# Fitting a minibinder to an aromatic ring and a row of arginines

This site on a 4,5-dioxygenase from Pseudomonadota poses two chemical problems at once. A single helix presents a phenylalanine and an isoleucine, which are best hidden from water, beside three arginines, which need water or polar partners. A binder has to accommodate both within a small area.

The target sequence is: MTSYKINEVINYHAHIYFDDFITRRLARELRSNLNNNFNIKLGGWKNNPVGPHTKPMYMVVFGSKLFPNLVPWLMLNRNGLSILIHPQTNDEMLDHTEHCIWMGKALYLDTEKLN

The starting minibinder, 89 residues long, is: SKSELEKILTSYSTAGDGPKATIDVGVALVKFLEKNMDKSASEEDKELVAKHKKIVEEAKKTGKGDEDELDAIVMELIDIAIKVEKANQ

Folding the sequences together gives this model.
């Protein structure tokens, strides 16, 4: 069985998805709370699907030191939003497939867009 | 089980280019507020709705508008609509 090494993880990404004006309002509140409570990097707010993502979303980049605090905080504070969490490595396909976590409803990803 | 406001907020998707969904939901929110806010909204909120109505209706006529401005306007209209719906219960 292949054993992957944690030291090959550059960072982690969380993608926060929304698709109507209820979830959009919740996603904006969550984005503000994330920015105020954690030393993270926010990607742009994407109203149209980009890359493999099939719903509107924004990205959160965070390091391994934040993982044990940020990830449980998202479990408690996502307000029903779907969230994809994955490592950032040299293998984007595995990052988005075999090595990812979904909070809430798992969404379809268009993985053909990764290559 | 879905209220009139919830139906408005779940009927539009942000998929696609430009501000169309934001404009359309803004128009629907203004109509909802005009129907429902007379006895339940503060004068400050009524003035804000009137100000935002002008911007949203102009954007509807032209099909154009600043997406960040329109989004902020719609978020404020949603906040007022939630207060109005709660007060009318």

All structures and binding outcomes here are computed predictions, not measurements.

In the starting model, binder residues Leu9, Tyr12, Thr14, Ala21, Val25, Val74 and Met75 surround target Phe21. On the binder's fourth helix, Asp71 forms salt bridges with target Arg24 and Arg28, and Asp79 with target Arg25. Each variant mutates the running best, which at first is this starting design.

## The pocket around target Phe21

Should glycine 18 to leucine, threonine 22 to leucine and serine 42 to threonine be made together, recognition of the target is predicted to deteriorate sharply. Of the original residues, only binder Thr22 even grazes the target, at Phe21 and Arg24. The variant cannot be placed reliably, so contacts do not explain the loss.

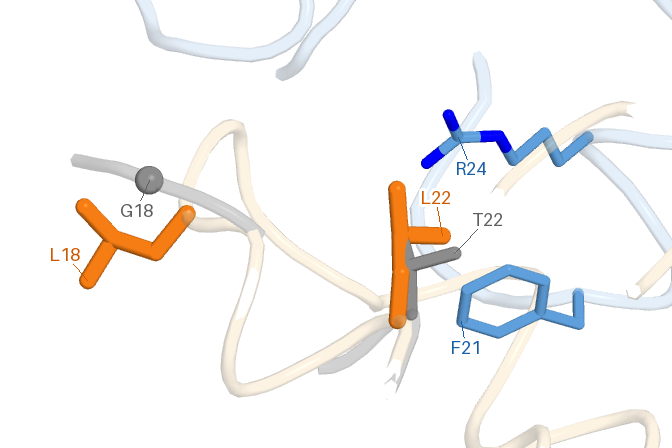
Threonine 22 to leucine and glycine 18 to leucine, overlaid on the earlier pose near target Phe21 and Arg24, with old side chains gray, new ones orange and target residues blue. The close-ups each come from a single predicted structure, whose polar contacts are dashed; the description keeps to bonds found in a majority of the models.

Introduce leucine 9 to asparagine, valine 25 to leucine and aspartate 71 to glutamine, and what you get is a steep decline in predicted binding. Binder Leu9 normally rests against target Phe21 and Ile22, Val25 touches the same ring, and Asp71 pairs with two arginines. No dependable complex emerges, plausibly because a hydrophobic contact and a negative charge disappear together.

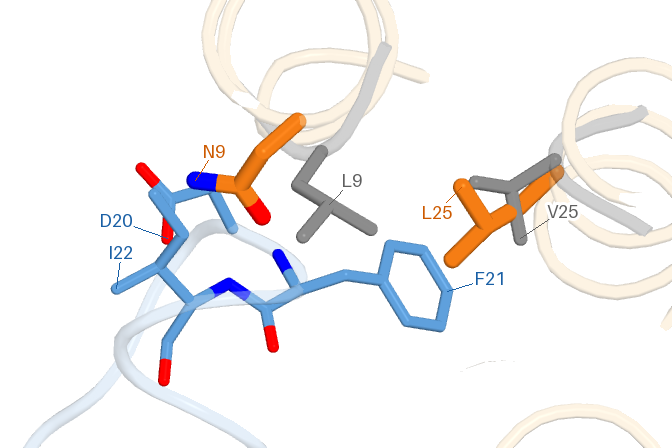
Leucine 9 to asparagine and valine 25 to leucine, overlaid on the earlier pose near target Asp20, Phe21 and Ile22.

Binding-wise, the variant with tyrosine 12 to phenylalanine, threonine 14 to valine and threonine 22 to leucine is predicted to be greatly improved. Binder Phe12 keeps its contact with target Phe21, and Leu22 now sits against that ring. Where Thr14 met only target Phe21 and Arg24, Val14 also reaches Phe18, Asp19, Asp20 and Pro56.

Each mutation removes a hydroxyl group, which probably makes the pocket less costly to bury, although none can be credited alone. All three carry forward in the new running best.

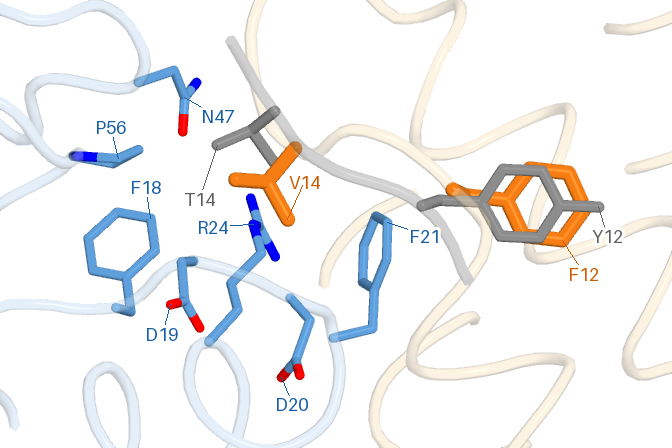
Threonine 14 to valine and tyrosine 12 to phenylalanine, with target residues including Phe18, Phe21, Arg24 and Pro56.

The variant with valine 14 to threonine, lysine 54 to proline and lysine 64 to glutamate is modelled to engage the target less strongly than the running best. Binder Thr14 gains a backbone hydrogen bond to target Asp19 but loses Phe18 and Pro56. The other two positions have no steady contact, though proline could disturb the binder's third helix.

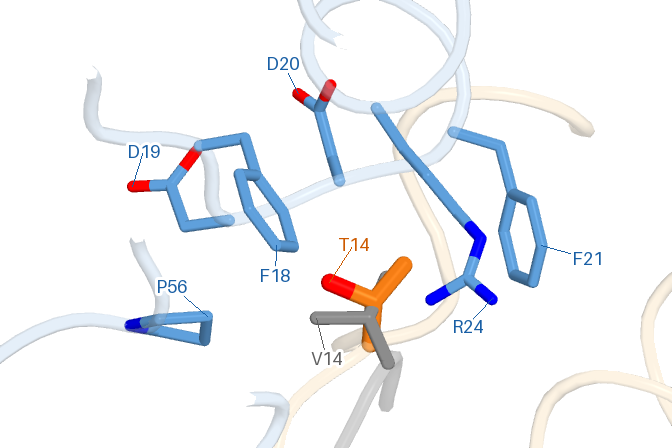
Valine 14 to threonine, with target Phe18, Asp19, Asp20, Phe21, Arg24 and Pro56.

With aspartate 17 to asparagine, valine 25 to alanine and alanine 81 to glycine, the binder is expected to bind far less avidly. Binder position 17 still brushes target Asn48, and position 25 still meets target Phe21, so the contacts explain little. Alanine may underfill the pocket, and glycine may loosen the fourth helix.

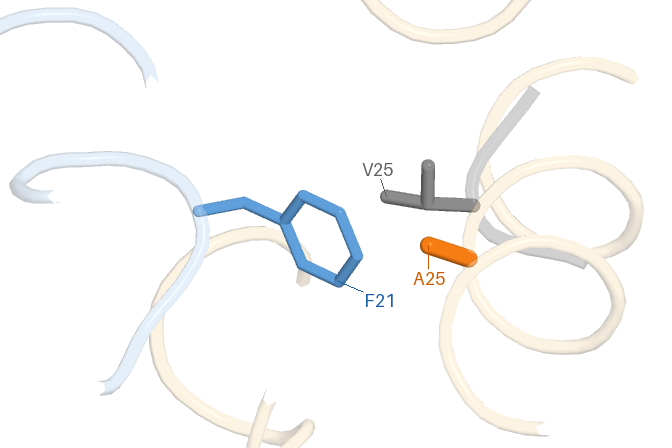
Valine 25 to alanine, beside target Phe21.

## The arginine face and the pocket's rim

A binder carrying aspartate 17 to threonine, aspartate 71 to glutamate and aspartate 79 to glutamine is predicted to associate far less readily than the running best. Binder Glu71 preserves the salt bridges to target Arg24 and Arg28, and Thr17 stays marginal. Neutral Gln79 gives up the bridge to target Arg25, a likely contributor that this variant does not isolate.

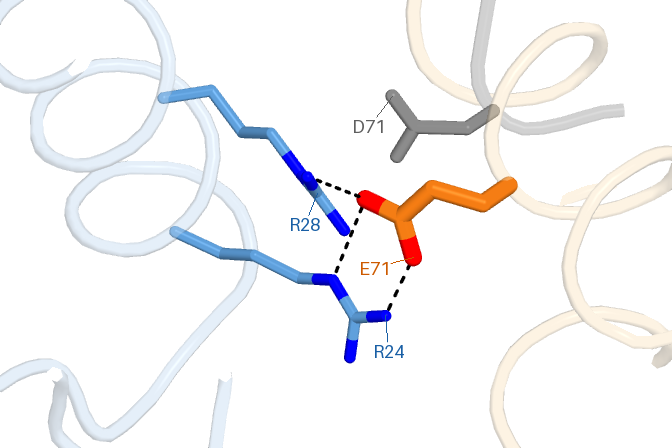
Aspartate 71 to glutamate, with target Arg24 and Arg28.

Should glutamate 6 to glutamine, leucine 9 to asparagine and alanine 21 to leucine be combined, predicted recognition falls heavily, leaving no trustworthy bound arrangement. Binder Glu6 and Ala21 only skim the target in the running best, whereas Leu9 covers target Phe21 and Ile22. Polar asparagine probably suits that patch poorly, and a leucine at 21 may crowd it.

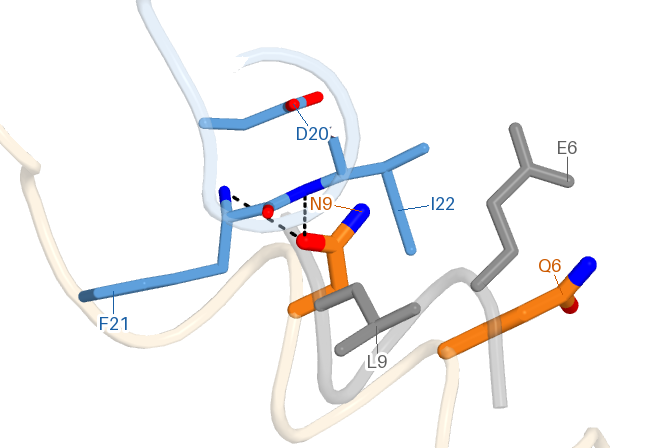
Leucine 9 to asparagine and glutamate 6 to glutamine, with target Asp20, Phe21 and Ile22.

Introduce threonine 10 to asparagine, glycine 16 to leucine and valine 25 to leucine, and you get a large decline in computed binding. The original residues touch target Ile22, hydrogen-bond through the backbone to Asn48, and touch Phe21, respectively. The new geometry is uncertain, but leucines might restrict the binder's loop and overfill its pocket.

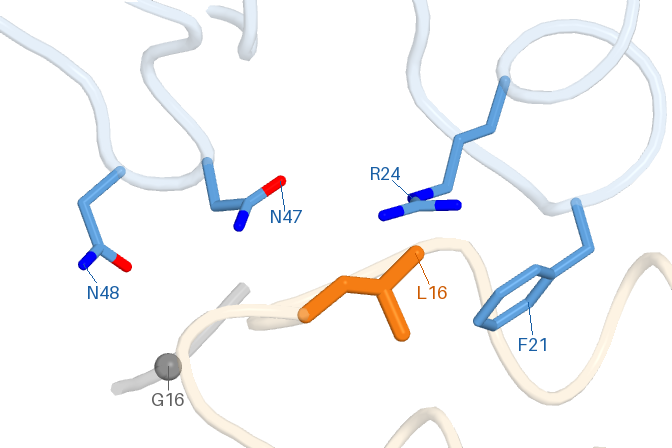
Glycine 16 to leucine, overlaid on the earlier pose near target Phe21, Arg24, Asn47 and Asn48.

In predicted binding, the variant with aspartate 17 to glutamate, aspartate 71 to alanine and isoleucine 78 to threonine is severely impaired. Binder Ala71 cannot form salt bridges with target Arg24 and Arg28, Thr78 hardly reaches Arg25, and Glu17 has no steady partner. New contacts with target Asp19, Asp20 and Pro56 apparently cannot offset the losses along the arginines.

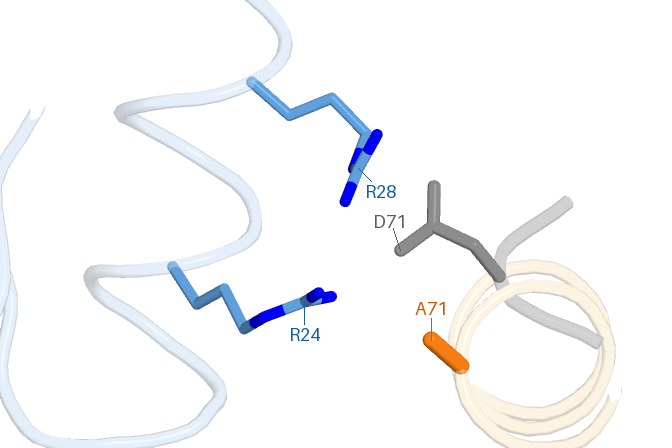
Aspartate 71 to alanine, with target Arg24 and Arg28.

The variant with alanine 15 to aspartate, alanine 21 to aspartate and methionine 75 to tyrosine is predicted to engage the target much less strongly than the running best. Binder Tyr75 keeps target Arg25 and Arg28 and adds Glu29, while Asp15 reaches target Pro56. However, binder Gly16 loses its hydrogen bond to target Asn48, and Asp21 puts a charge beside the target's aromatic ring, where shedding water is probably costly.

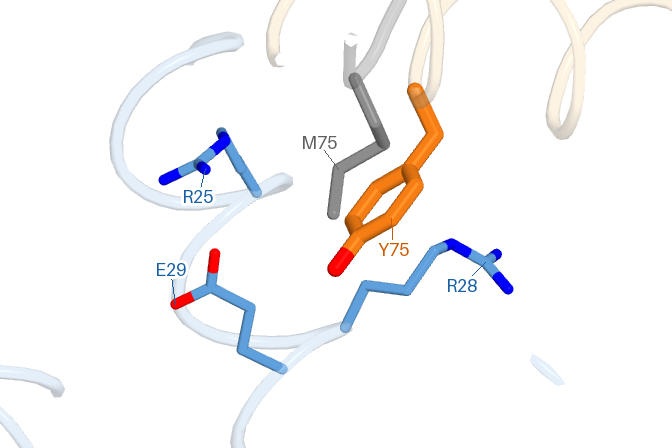
Methionine 75 to tyrosine, with target Arg25, Arg28 and Glu29.

## The binder's loop and its neighboring helices

With serine 13 to alanine, valine 14 to threonine and valine 74 to glutamate, the binder is expected to bind much less avidly, and its placement becomes unclear. Both binder valines contact target Phe21 in the running best, while Ser13 only grazes it. A hydroxyl and a carboxylate presumably make poorer neighbors for the ring.

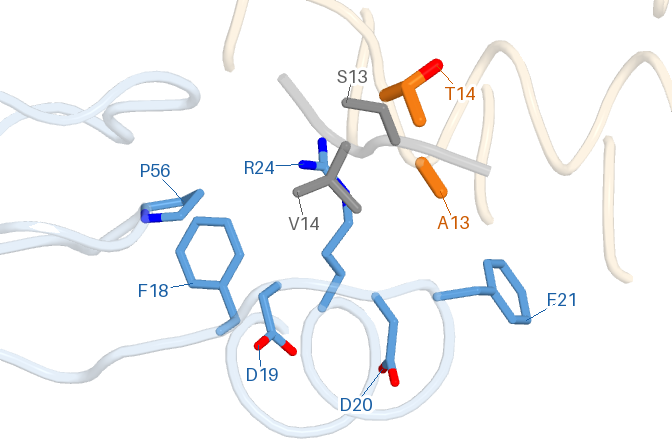
Valine 14 to threonine and serine 13 to alanine, with target residues including Phe18, Phe21 and Pro56.

A binder carrying valine 14 to asparagine, methionine 75 to lysine and isoleucine 78 to glutamine is modelled to associate less readily than the running best. Binder Asn14 retains target Pro56 and gains Asn47 but drops valine's other contacts. Lys75 leaves target Arg25 and Arg28, perhaps through charge repulsion, and Gln78 trades contact with Arg25 for a hydrogen bond to the backbone of target Phe21.

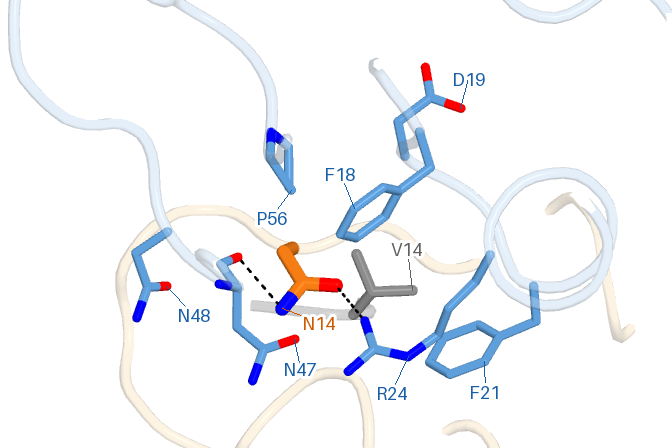
Valine 14 to asparagine, with target residues including Phe21, Asn47 and Pro56.

Should alanine 15 to leucine, leucine 22 to glutamate and valine 25 to leucine be made, recognition is predicted to deteriorate greatly. Binder Ala15 lies lightly against target Asn47 and Asn48, while Leu22 and Val25 line the pocket for Phe21. Charge and extra bulk in that lining are plausible causes, but there is no reliable structure to confirm them.

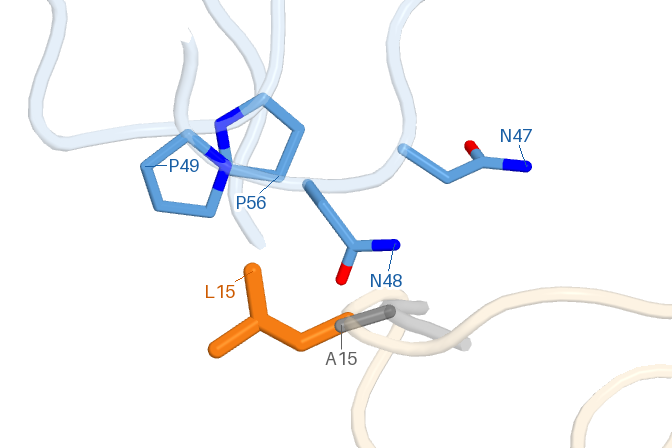
Alanine 15 to leucine, with target Asn47, Asn48, Pro49 and Pro56.

Introduce serine 13 to threonine, valine 74 to isoleucine and isoleucine 82 to threonine, and predicted binding declines. Binder Ile74 still meets target Phe21, Thr82 remains at the fringe of target Arg25, and position 13 shifts its faint contact from Phe21 to Asp19. These modest differences, accompanied by gains elsewhere, do not explain the result.

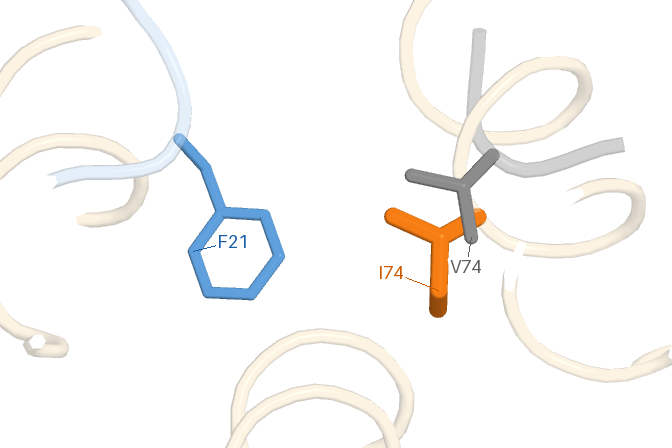
Valine 74 to isoleucine, beside target Phe21.

Binding-wise, the variant with valine 25 to tyrosine, methionine 75 to glutamate and isoleucine 82 to arginine is predicted to be badly impaired, with no well-defined complex. Glutamate might seem suited to methionine's partners, target Arg25 and Arg28. Yet tyrosine may be too large for valine's place beside target Phe21, and binder Arg82 could repel the nearby Arg25.

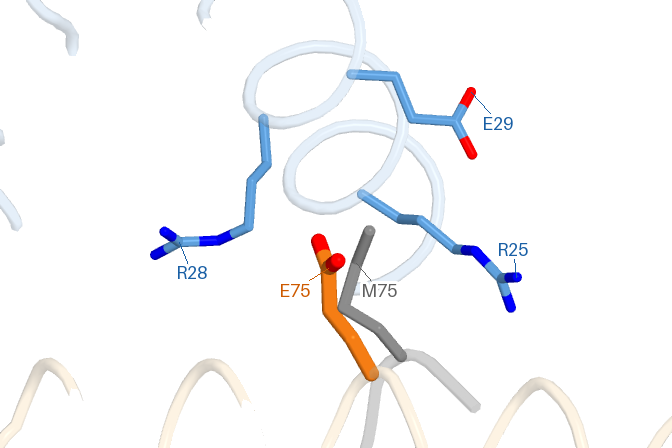
Methionine 75 to glutamate, with target Arg25, Arg28 and Glu29.

The variant with valine 14 to tyrosine, glycine 16 to leucine and leucine 22 to tryptophan is computed to engage the target far less strongly than the running best. Binder Val14 and Leu22 already touch target Phe21, and Gly16 bonds to target Asn48. Enlarging all three probably crowds the interface, although the resulting pose is too uncertain to inspect.

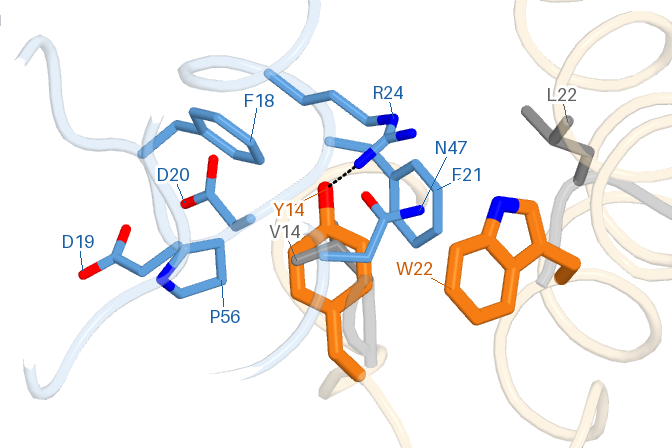
Valine 14 to tyrosine and leucine 22 to tryptophan, with target residues including Phe21, Arg24 and Asn47.

With serine 1 to histidine, alanine 15 to glycine and glycine 18 to leucine, the binder is expected to bind more avidly. Binder Leu18 lies against target Arg24 and Asn47, where glycine had no steady contact. Gly15 stays peripheral, and His1 has no lasting partner. Elsewhere, binder Glu6 and Thr10 gain target Ile22 and Asp20 respectively, Val14 exchanges its Pro56 contact for a backbone hydrogen bond to Asp19, and Met75 loses Arg25.

This variant becomes the running best. Both Leu18 and Leu22 appear in the very first variant, which fares far worse, so their value may depend on the adjoining loop, or Thr42 may be the liability there.

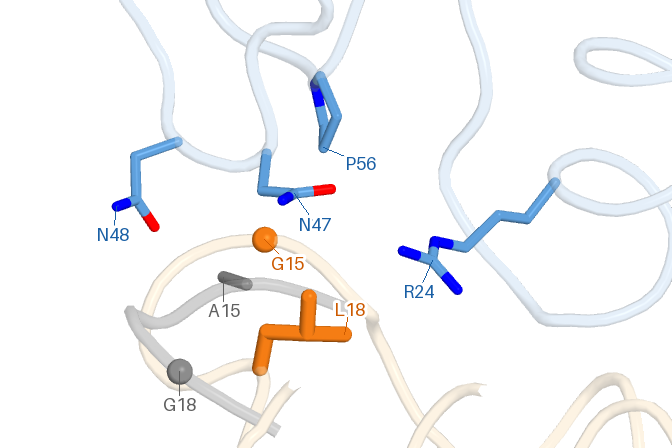
Alanine 15 to glycine and glycine 18 to leucine, with target Arg24, Asn47, Asn48 and Pro56.

## The interface as a whole

The overall best design carries His1, Phe12, Val14, Gly15, Leu18 and Leu22. It is predicted to bind far better than the start, through a confidently modelled interface.

Its sequence is: HKSELEKILTSFSVGGDLPKALIDVGVALVKFLEKNMDKSASEEDKELVAKHKKIVEEAKKTGKGDEDELDAIVMELIDIAIKVEKANQ

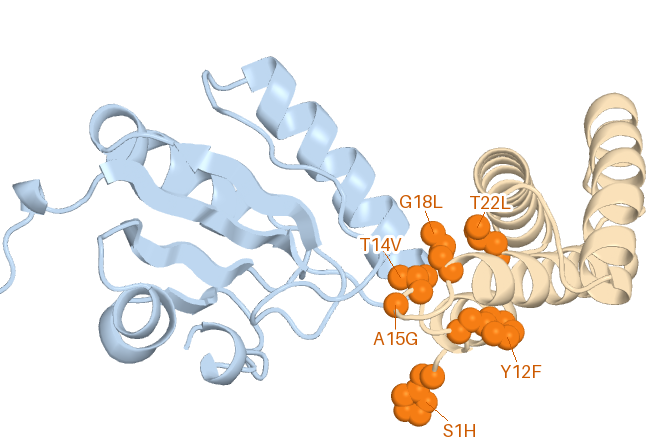
The final complex, with the target pale blue, the binder pale orange and side chains that differ from the start as orange spheres.

The predictions favor a close, nonpolar pocket for target Phe21, built from binder Leu9, Phe12, Val14, Ala21, Leu22, Val25 and Val74. Around it, they favor backbone hydrogen bonds from binder Leu9, Val14 and Gly16 to target Phe21, Asp19 and Asn48, and glycines at 15 and 16 alongside leucine at 18. For the target's arginines, they favor acidic side chains at binder positions 71 and 79, with hydrophobic Met75 and Ile78 between them.

They disfavor variants that put polar or charged groups in the pocket, place large aromatics at 14, 22 or 25, resize Val25, enlarge Gly16 or neutralize either acid. Because the mutations always come in threes, each of these preferences is an inference from combinations.